# Designing an antibody against a DUF3717 protein

The target is a DUF3717 domain-containing protein from Chromobacteriaceae; the sequence used may be just one domain of it.

Target sequence: MERITIQELQRAIGRCIHAEQKEPYRLPADASKMANVFGQMIYYQVDSWPVDDMKASEVEAFLRWKH

The site is mostly helical. Target Ile6 through His18 form a stretch that mixes hydrophobic side chains with polar Gln7 and Gln10 and positive Arg11 and Arg15. Target Phe38, Met41 and Ile42 add nonpolar surface, while loops supply Tyr25, Gln45, Val46 and Asp47.

The binder is an antibody Fv. Its residues are marked heavy or light and numbered sequentially along each chain.

Starting sequences: VH: EVQLVESGGGLVRPGRSLRLSCTVSGFTLGIYQISWVRQAPGKGLEWISFINIGKYDPTKEYAASVKGRFTISRDDSKNIAYLQMNSLKTEDTAVYYCTRFNYGVGDYFTLGPMDVWGQGTTVTVSS VL: DIQMTQSPSSLSASVGDRVTITCRTSQDIVLFLAWYQQKPGKAPKLLIFDATKLQTGVPSRFSGSGSGTVFTLTISSLQPEDFAAYYCQQLYETPYTFGQGTRLEIK

Predicted starting complex, target first:
């Protein structure tokens, strides 16, 4: 994939939180990495983000939870 | 205070057009997705469209019932979203609400519920 | 499209009762479900988001549970102001469909 959409990212974050979050104010590690990308999309006001502009750990987190 | 106010509703005959406006205040429109949801008299809620964030060419989605006839748009500099409704049918008679998705900050990461709704504007399509 | 089926379609209950409304989805939506309350002549009001999280300002007698394809809204002690219609909505994929609604009447 060349770009990820903000909706795809939101869904991946939600899956990760649903599966792994144990405490309400502590994001799981993968969710936190994806939230960095989400925050950049909000800051720049864009609805998608190039995969090439993501850190490797952020891409790996997304790929683990994109389903 | 966070507020959305719909306007532009009225009585029109089938085949005509109307343009609804959603004027926001108390927040910056440009970082929120906006949806239109309608409710026919005595019926449930129907999601009909959303427009994503984006400065240049934001993604738009439509329910099948309105696709090809309705166009959603936004003017972030004016804090207004619009719904252009063409080729209106009697089935389009409803109260039309605009709502925003909340990405959530603070205590919880949220996945975009529609947290603030306008009061609605009534569209009646009748011959 | 994801179909959302609420049950019951209507119910009557007394002040103080525990009320449960169920929303079933035609496919797995993980936790991407919201509950809304709508009083006659008014816009809907968000109660629950992400299936289980209480919106700010909503009384704690409201709670949500479930994941996947079955979700419930519970009112632990019904109050007179809870007379309203209730809707679930999936936010997993467009079209972001609503359930058909549940009308709650106070005896």
């Amino acid at each position: 994939m060349e770009r990820i959409t903000i909706q795809e990212l939101q869904r991946a974050i939600g899956r990760c939180i649903h599966a792994e979050q144990k405490e309400p104010y502590r994001l799981p590690a993968d969710a936190s990495k994806m939230a960095n990308v989400f925050g950049q999309m909000i800051y720049y006001q864009v609805d998608s983000w190039p995969v090439d502009d993501m850190k490797a750990s952020e891409v790996e987190a997304f790929l683990r939870w994109k389903h | 205070e966070v507020q959305l106010v719909e306007s532009g509703g009225g009585l029109v005959r089938p085949g005509r057009s109307l343009r609804l406006s959603c004027t926001v205040s108390g927040f910056t429109l440009g970082i929120y997705q906006i949806s239109w949801v309608r409710q026919a008299p005595g019926k449930g809620l129907e999601w009909i469209s959303f427009i994503n964030i984006g400065k240049y060419d934001p993604t738009k989605e439509y329910a099948a019932s309105v696709k090809g006839r309705f166009t959603i748009s936004r003017d972030d500099s004016k804090n207004i979203a619009y719904l252009q409704m063409n080729s209106l049918k009697t089935e389009d008679t409803a109260v039309y609400y605009c709502t925003r998705f909340n990405y959530g900050v603070g205590d919880y990461f949220t996945l975009g519920p529609m947290d603030v709704w306008g009061q609605g504007t009534t569209v009646t399509v009748s011959s | 499209d994801i179909q959302m089926t609420q049950s019951p379609s209507s119910l009557s209950a007394s002040v103080g009762d525990r009320v449960t409304i169920t929303c079933r989805t035609s496919q797995d939506i993980v936790l991407f479900l919201a509950w809304y309350q709508q009083k006659p002549g008014k816009a809907p009001k968000l109660l629950i988001f992400d299936a289980t999280k209480l919106q700010t300002g909503v009384p704690s007698r409201f709670s949500g549970s479930g994941s996947g394809t079955v979700f419930t809204l519970t009112i632990s002690s019904l109050q007179p102001e809870d007379f309203a219609a209730y809707y679930c909505q999936q936010l997993y994929e467009t079209p972001y469909t609503f359930g058909q609604g549940t009308r709650l009447e106070i005896k």

Every structure and effect described here is predicted, with no binding measurements behind it. Each design is compared with the working design, the best found up to that point, beginning with the starting antibody.

## 1. Heavy I53N

What is the call on heavy I53N: keep, cut or indifferent? Indifferent; predicted binding is flat, and the starting antibody remains the working design.

In CDR-H2, heavy Ile53 rests against target Gln45 and Val46. The polar asparagine only grazes these and target Ile6 and Ile42. Elsewhere, heavy Phe109 gains contact with target Leu27, while heavy Tyr103 leaves target Gln10. The isoleucine's close fit appears dispensable.

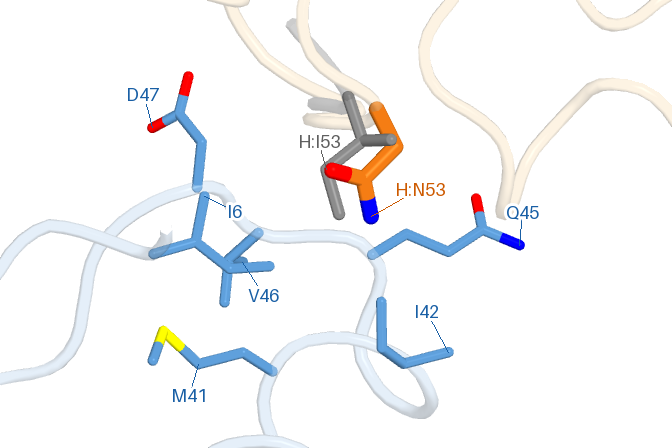
Heavy I53N, with the old side chain gray, the new one orange, and target residues including Ile42, Gln45 and Val46 blue. These views use one predicted model apiece and draw its polar contacts as dashes; the text follows the consensus of the predictions, so the two can differ.

## 2. Heavy Q33E/D107G, light L31R

Is there any binding benefit from heavy Q33E/D107G with light L31R? None. The set is a predicted liability and is dropped.

Originally, light Leu31 in CDR-L1 lies against target His18, heavy Gln33 skims target Ile6, Gln7 and Gln10, and heavy Asp107 has no stable partner. The variant cannot be placed reliably on the target. An arginine near target Arg15 might be repelled, but no single replacement can be blamed.

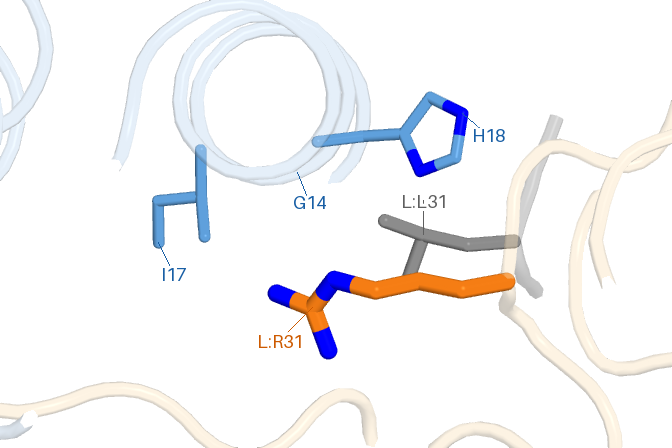
Light L31R with target Gly14, Ile17 and His18.

## 3. Heavy G54T, light Y92F/Y96I

Does heavy G54T with light Y92F/Y96I compromise recognition of the target? Yes, predicted recognition is severely compromised, so the working design stands.

Light Tyr92 in CDR-L3 lies along target Arg11, makes a backbone hydrogen bond with it, and also hydrogen-bonds to target Arg15. Heavy Gly54 and light Tyr96 merely brush target Gln45 and Gln7, respectively. Phenylalanine lacks tyrosine's hydroxyl and may forfeit the Arg15 bond, although the new arrangement is uncertain and the other replacements could matter too.

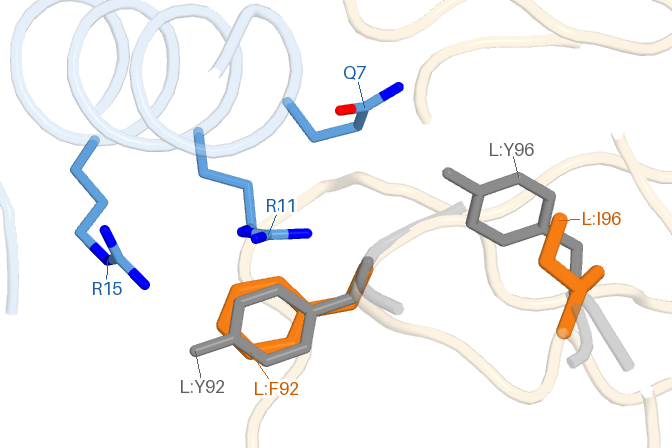
Light Y92F/Y96I with target Gln7, Arg11 and Arg15.

## 4. Light V30F

Is light V30F affinity-enhancing, affinity-reducing or neutral? It is predicted to be neutral, and valine stays.

Either side chain at this CDR-L1 position sits against target Arg15 and His18. Light Phe32 picks up target Gln10 in the variant, but the new ring finds no additional partner, which suggests that valine already covers the useful surface.

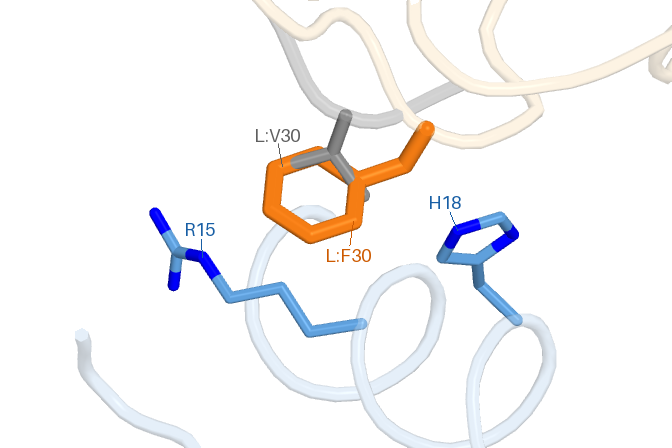
Light V30F with target Arg15 and His18.

## 5. Heavy G30R/I53L, light F32G

Consider heavy G30R/I53L with light F32G. Does it raise, lower or preserve binding? It lowers predicted binding sharply and is discarded.

Light Phe32 in CDR-L1 covers target Arg11 and Gly14, heavy Ile53 meets target Gln45 and Val46, and heavy Gly30 just reaches Gln45. The variant yields no trustworthy model of the complex. Because target Gly14 has no side chain, it leaves room for a ring against the helix. Removing that ring is a plausible cause, though it is not tested alone.

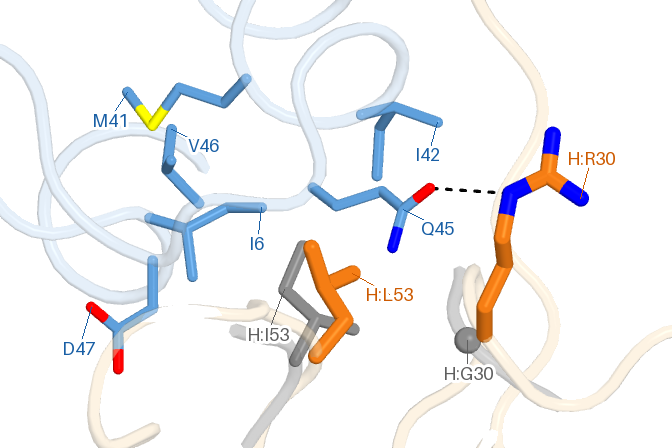
Heavy G30R/I53L with target residues including Ile42, Gln45 and Val46.

## 6. Heavy I31E/T59S, light V30I

Plainly, does heavy I31E/T59S with light V30I help or harm binding? Neither, really, according to the prediction, and none is retained.

In CDR-H1, glutamate loosens the contact of heavy Ile31 with target Ile42 and Gln45. Heavy Ser59, which shares threonine's hydroxyl, keeps the hydrogen bonds to target Asp47. Light Ile30 still meets target Arg15 and His18, and heavy Phe109 gains target Leu27. The conservative replacements seem to do the same jobs as the originals.

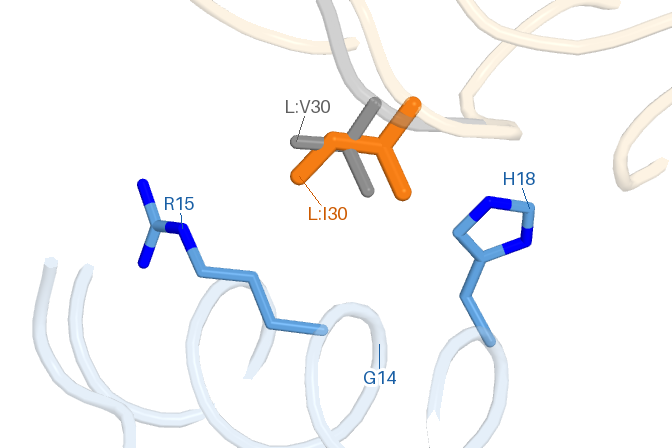
Light V30I with target Gly14, Arg15 and His18.

## 7. Heavy I31L/Y103K/Y108E

Keep, cut or indifferent: which fits heavy I31L/Y103K/Y108E? Indifferent; computed binding is about level, and the working design is unchanged.

Heavy Tyr103 in CDR-H3 originally touches target Ile6, Gln10, Phe38 and Ile42. Neither its lysine replacement nor heavy Leu31 holds a lasting contact. Previously unengaged, heavy position 108 now meets target Phe38 and makes a backbone hydrogen bond with Gln10.

The antibody also shifts. Heavy Gln33 hydrogen-bonds to target Gln10, and heavy Phe50 and Asn52 reach target Gln7 and Ile6, while heavy Ile53 and light Tyr92 lose packing. Gains and losses may roughly cancel.

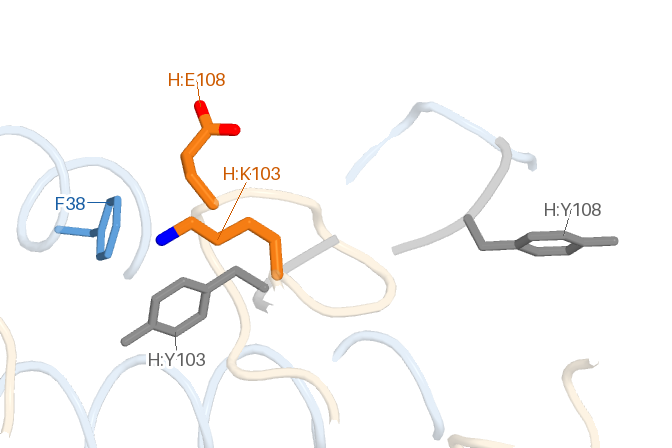
Heavy Y103K/Y108E with target Phe38, the old binder overlaid on the new pose.

## 8. Heavy N52H/I53Y, light F32L

Does heavy N52H/I53Y with light F32L bring any binding benefit? No, it is a liability in the prediction and is set aside.

Heavy Asn52 and Ile53 lie against the target loop from Gln45 to Asp47, and light Phe32 covers target Arg11 and Gly14. The variant's placement is too uncertain to read contacts from. Larger rings may crowd the loop, or leucine may cover the helix less well.

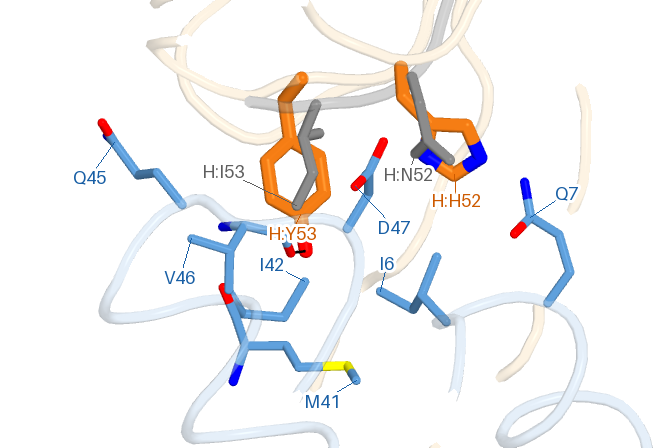
Heavy N52H/I53Y with target residues including Gln7, Gln45, Val46 and Asp47.

## 9. Heavy N52S/P58A/P113G

Does heavy N52S/P58A/P113G compromise recognition? No, predicted recognition improves greatly, and this becomes the working design.

Where heavy Asn52 leans on target Asp47, the smaller serine hydrogen-bonds to target Gln7. Heavy position 58 still only skims Asp47, and heavy position 113 has no steady partner before or after. CDR-H3 nevertheless engages more fully: heavy Tyr108 reaches target Tyr25, heavy Phe109 reaches target Leu27, and heavy Leu111 makes a backbone hydrogen bond with target Gln10. Removing rigid prolines may let the loops settle, but the credit belongs to the set.

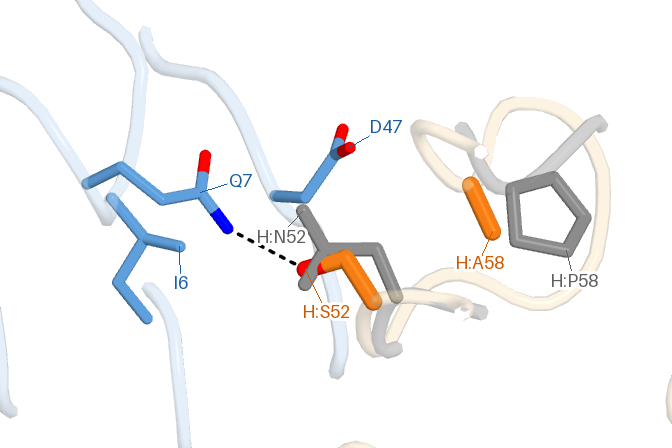
Heavy N52S/P58A with target Ile6, Gln7 and Asp47.

## 10. Light F32W

Should light F32W be classed as affinity-enhancing, affinity-reducing or neutral? Affinity-reducing, by prediction, so phenylalanine stays.

Light Phe32 now covers target Gln10, Arg11 and Gly14; tryptophan trades Gln10 for Arg15. Heavy Leu111 loses its bond to target Gln10 and its contact with Gly14, and heavy Tyr108 leaves target Tyr25. The larger ring probably disturbs the neighboring CDR-H3.

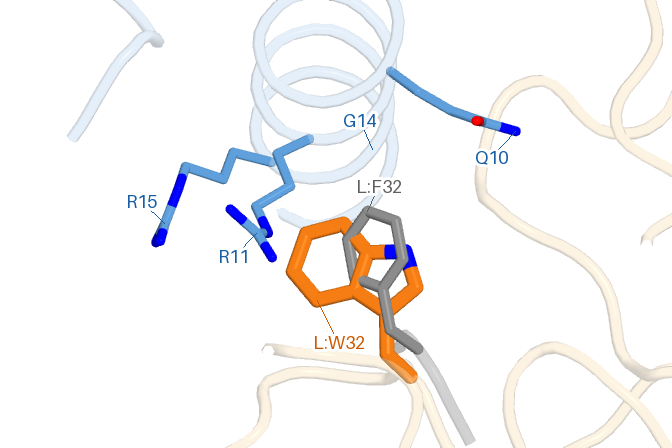
Light F32W with target Gln10, Arg11, Gly14 and Arg15.

## 11. Heavy S52T/F109L, light L31F

Take heavy S52T/F109L with light L31F. Is binding raised, lowered or preserved? Modelled binding is greatly lowered, and the set is rejected.

Heavy Phe109 sits in a hydrophobic patch of target Ile13, Ile17, Leu27, Ala35 and Phe38, of which leucine retains only Ala35. Heavy Thr52 bonds to target Asp47 instead of Gln7, and light Phe31 adds target Gly14 to its His18 contact.

Heavy Tyr108 and Leu111 suffer the same losses as in design 10. New contacts from heavy Thr110 to target Ile13 and light Tyr96 to target Gln7 apparently cannot compensate. An underfilled patch may be part of the cause.

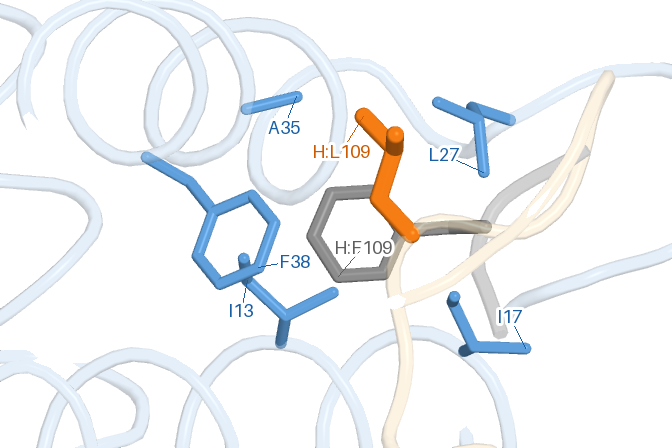
Heavy F109L with target Ile13, Ile17, Leu27, Ala35 and Phe38.

## 12. Heavy S52T/T59E/F109M

Put simply, does heavy S52T/T59E/F109M help or harm? It harms predicted binding severely and is not carried forward.

Heavy Met109 keeps the hydrophobic patch except target Ile17, so lost packing seems an incomplete explanation. Heavy Thr52 again exchanges target Gln7 for Asp47. Heavy Glu59 retains the backbone hydrogen bond to target Asp47 but loses threonine's other bond and brings a negative charge beside the aspartate. Repulsion likely contributes, though the effects cannot be separated.

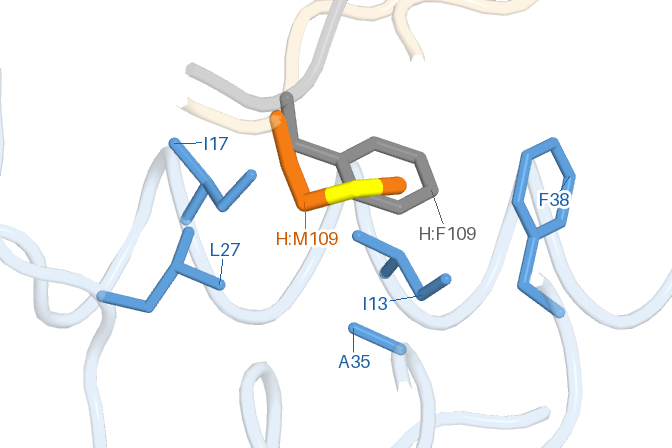
Heavy F109M with target Ile13, Ile17, Leu27, Ala35 and Phe38.

## 13. Heavy L29F/G104Q, light I29V

What is the call on heavy L29F/G104Q with light I29V: keep, cut or indifferent? Keep; predicted binding improves, making this the working design.

Heavy Gly104 in CDR-H3 grazes target Phe38, whereas glutamine has no consistent contact. Neither chain's position 29 steadily engages the target, before or after. The contacts do not explain the gain; an effect on loop shape is one possibility.

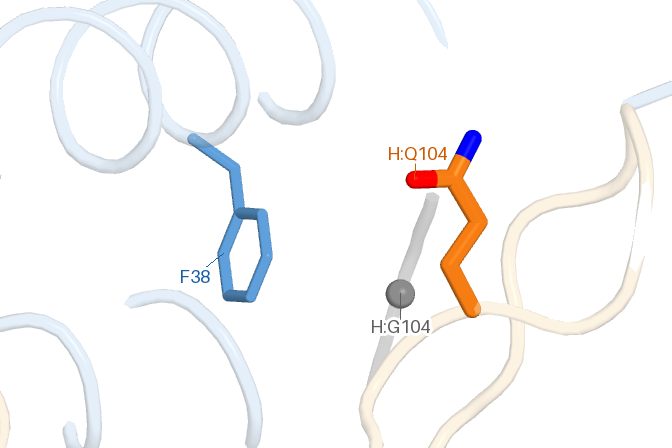
Heavy G104Q with target Phe38.

## 14. Heavy F101K

Any binding benefit from heavy F101K? Yes, a predicted benefit, and lysine joins the working design.

Heavy Phe101 in CDR-H3 rests against target Gln10, while lysine hydrogen-bonds to it. Heavy Thr110 adds a backbone hydrogen bond with the same glutamine, and heavy Ser52 gains a bond to target Asp47 as heavy Ile53 loses contact there. A hydrogen-bond donor appears to suit the glutamine's amide better than a nonpolar ring does.

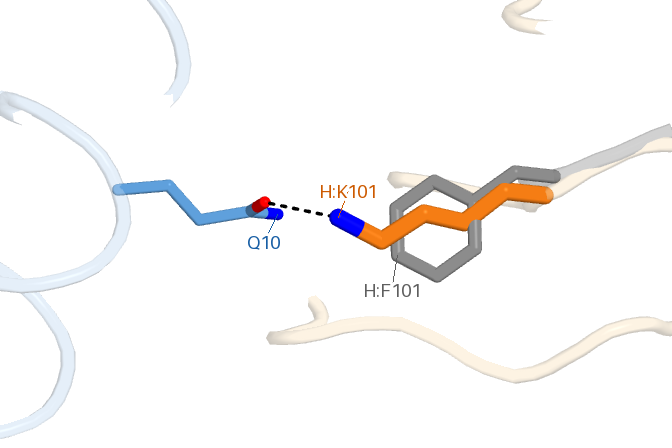
Heavy F101K with target Gln10.

## 15. Heavy D57E

Does heavy D57E compromise recognition? No, predicted recognition is essentially unaffected, and aspartate stays.

Heavy Asp57 in CDR-H2 lightly touches target Val46, Asp47 and Ser48, and glutamate brushes only Asp47. Lengthening a peripheral side chain without changing its charge seems to matter little.

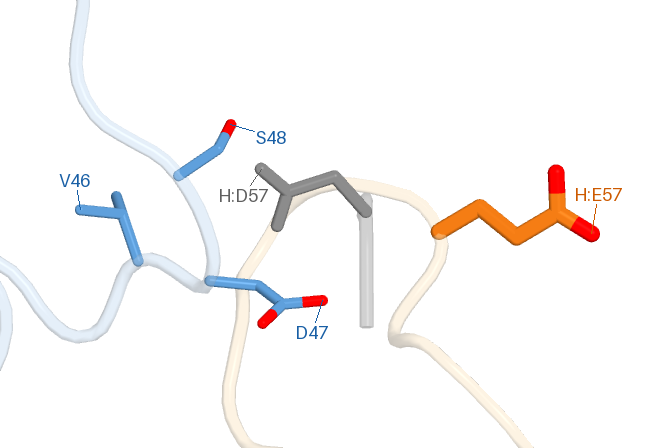
Heavy D57E with target Val46, Asp47 and Ser48.

## What this target wants from a binder

The best overall is design 14, carrying heavy L29F/N52S/P58A/F101K/G104Q/P113G and light I29V. Its predicted binding is far better than the starting antibody's, and its interface is modelled with confidence.

Final sequences: VH: EVQLVESGGGLVRPGRSLRLSCTVSGFTFGIYQISWVRQAPGKGLEWISFISIGKYDATKEYAASVKGRFTISRDDSKNIAYLQMNSLKTEDTAVYYCTRKNYQVGDYFTLGGMDVWGQGTTVTVSS VL: DIQMTQSPSSLSASVGDRVTITCRTSQDVVLFLAWYQQKPGKAPKLLIFDATKLQTGVPSRFSGSGSGTVFTLTISSLQPEDFAAYYCQQLYETPYTFGQGTRLEIK

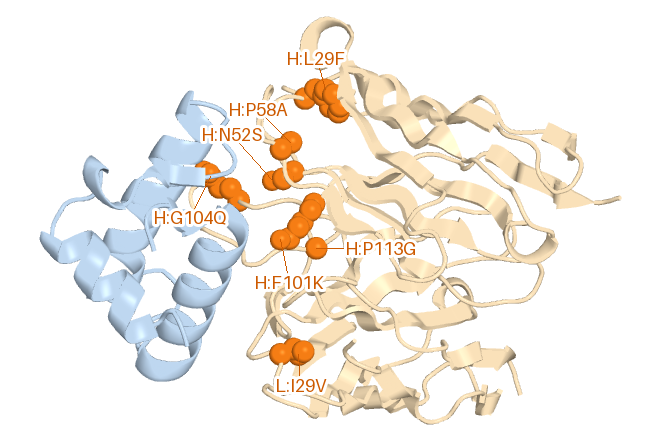
The final complex, with the target pale blue, the binder pale orange, and side chains that differ from the start as orange spheres.

The predictions favor hydrogen-bond partners for target Gln10, Gln7 and Asp47. Heavy Lys101 serves Gln10, supported by backbone bonds involving heavy Thr110 and Leu111. Small hydroxyl side chains suit the others: heavy Ser52 bridges Gln7 and Asp47, and threonine or serine at heavy position 59 holds Asp47.

They also favor well-fitted aromatic rings: heavy Phe109 against target Ile13 and Phe38, heavy Tyr108 against target Tyr25, light Phe32 over target Gly14, and light Tyr92 beside target Arg11 and Arg15. Light position 30 accepts several hydrophobic side chains, and heavy positions 31, 53 and 57 tolerate some change.

The predictions argue against tryptophan at light position 32. More tentatively, since the evidence comes from combined replacements, they disfavor shrinking that ring, replacing heavy Phe109 or Ser52, removing the hydroxyl of light Tyr92, or placing an acid at heavy position 59 beside target Asp47.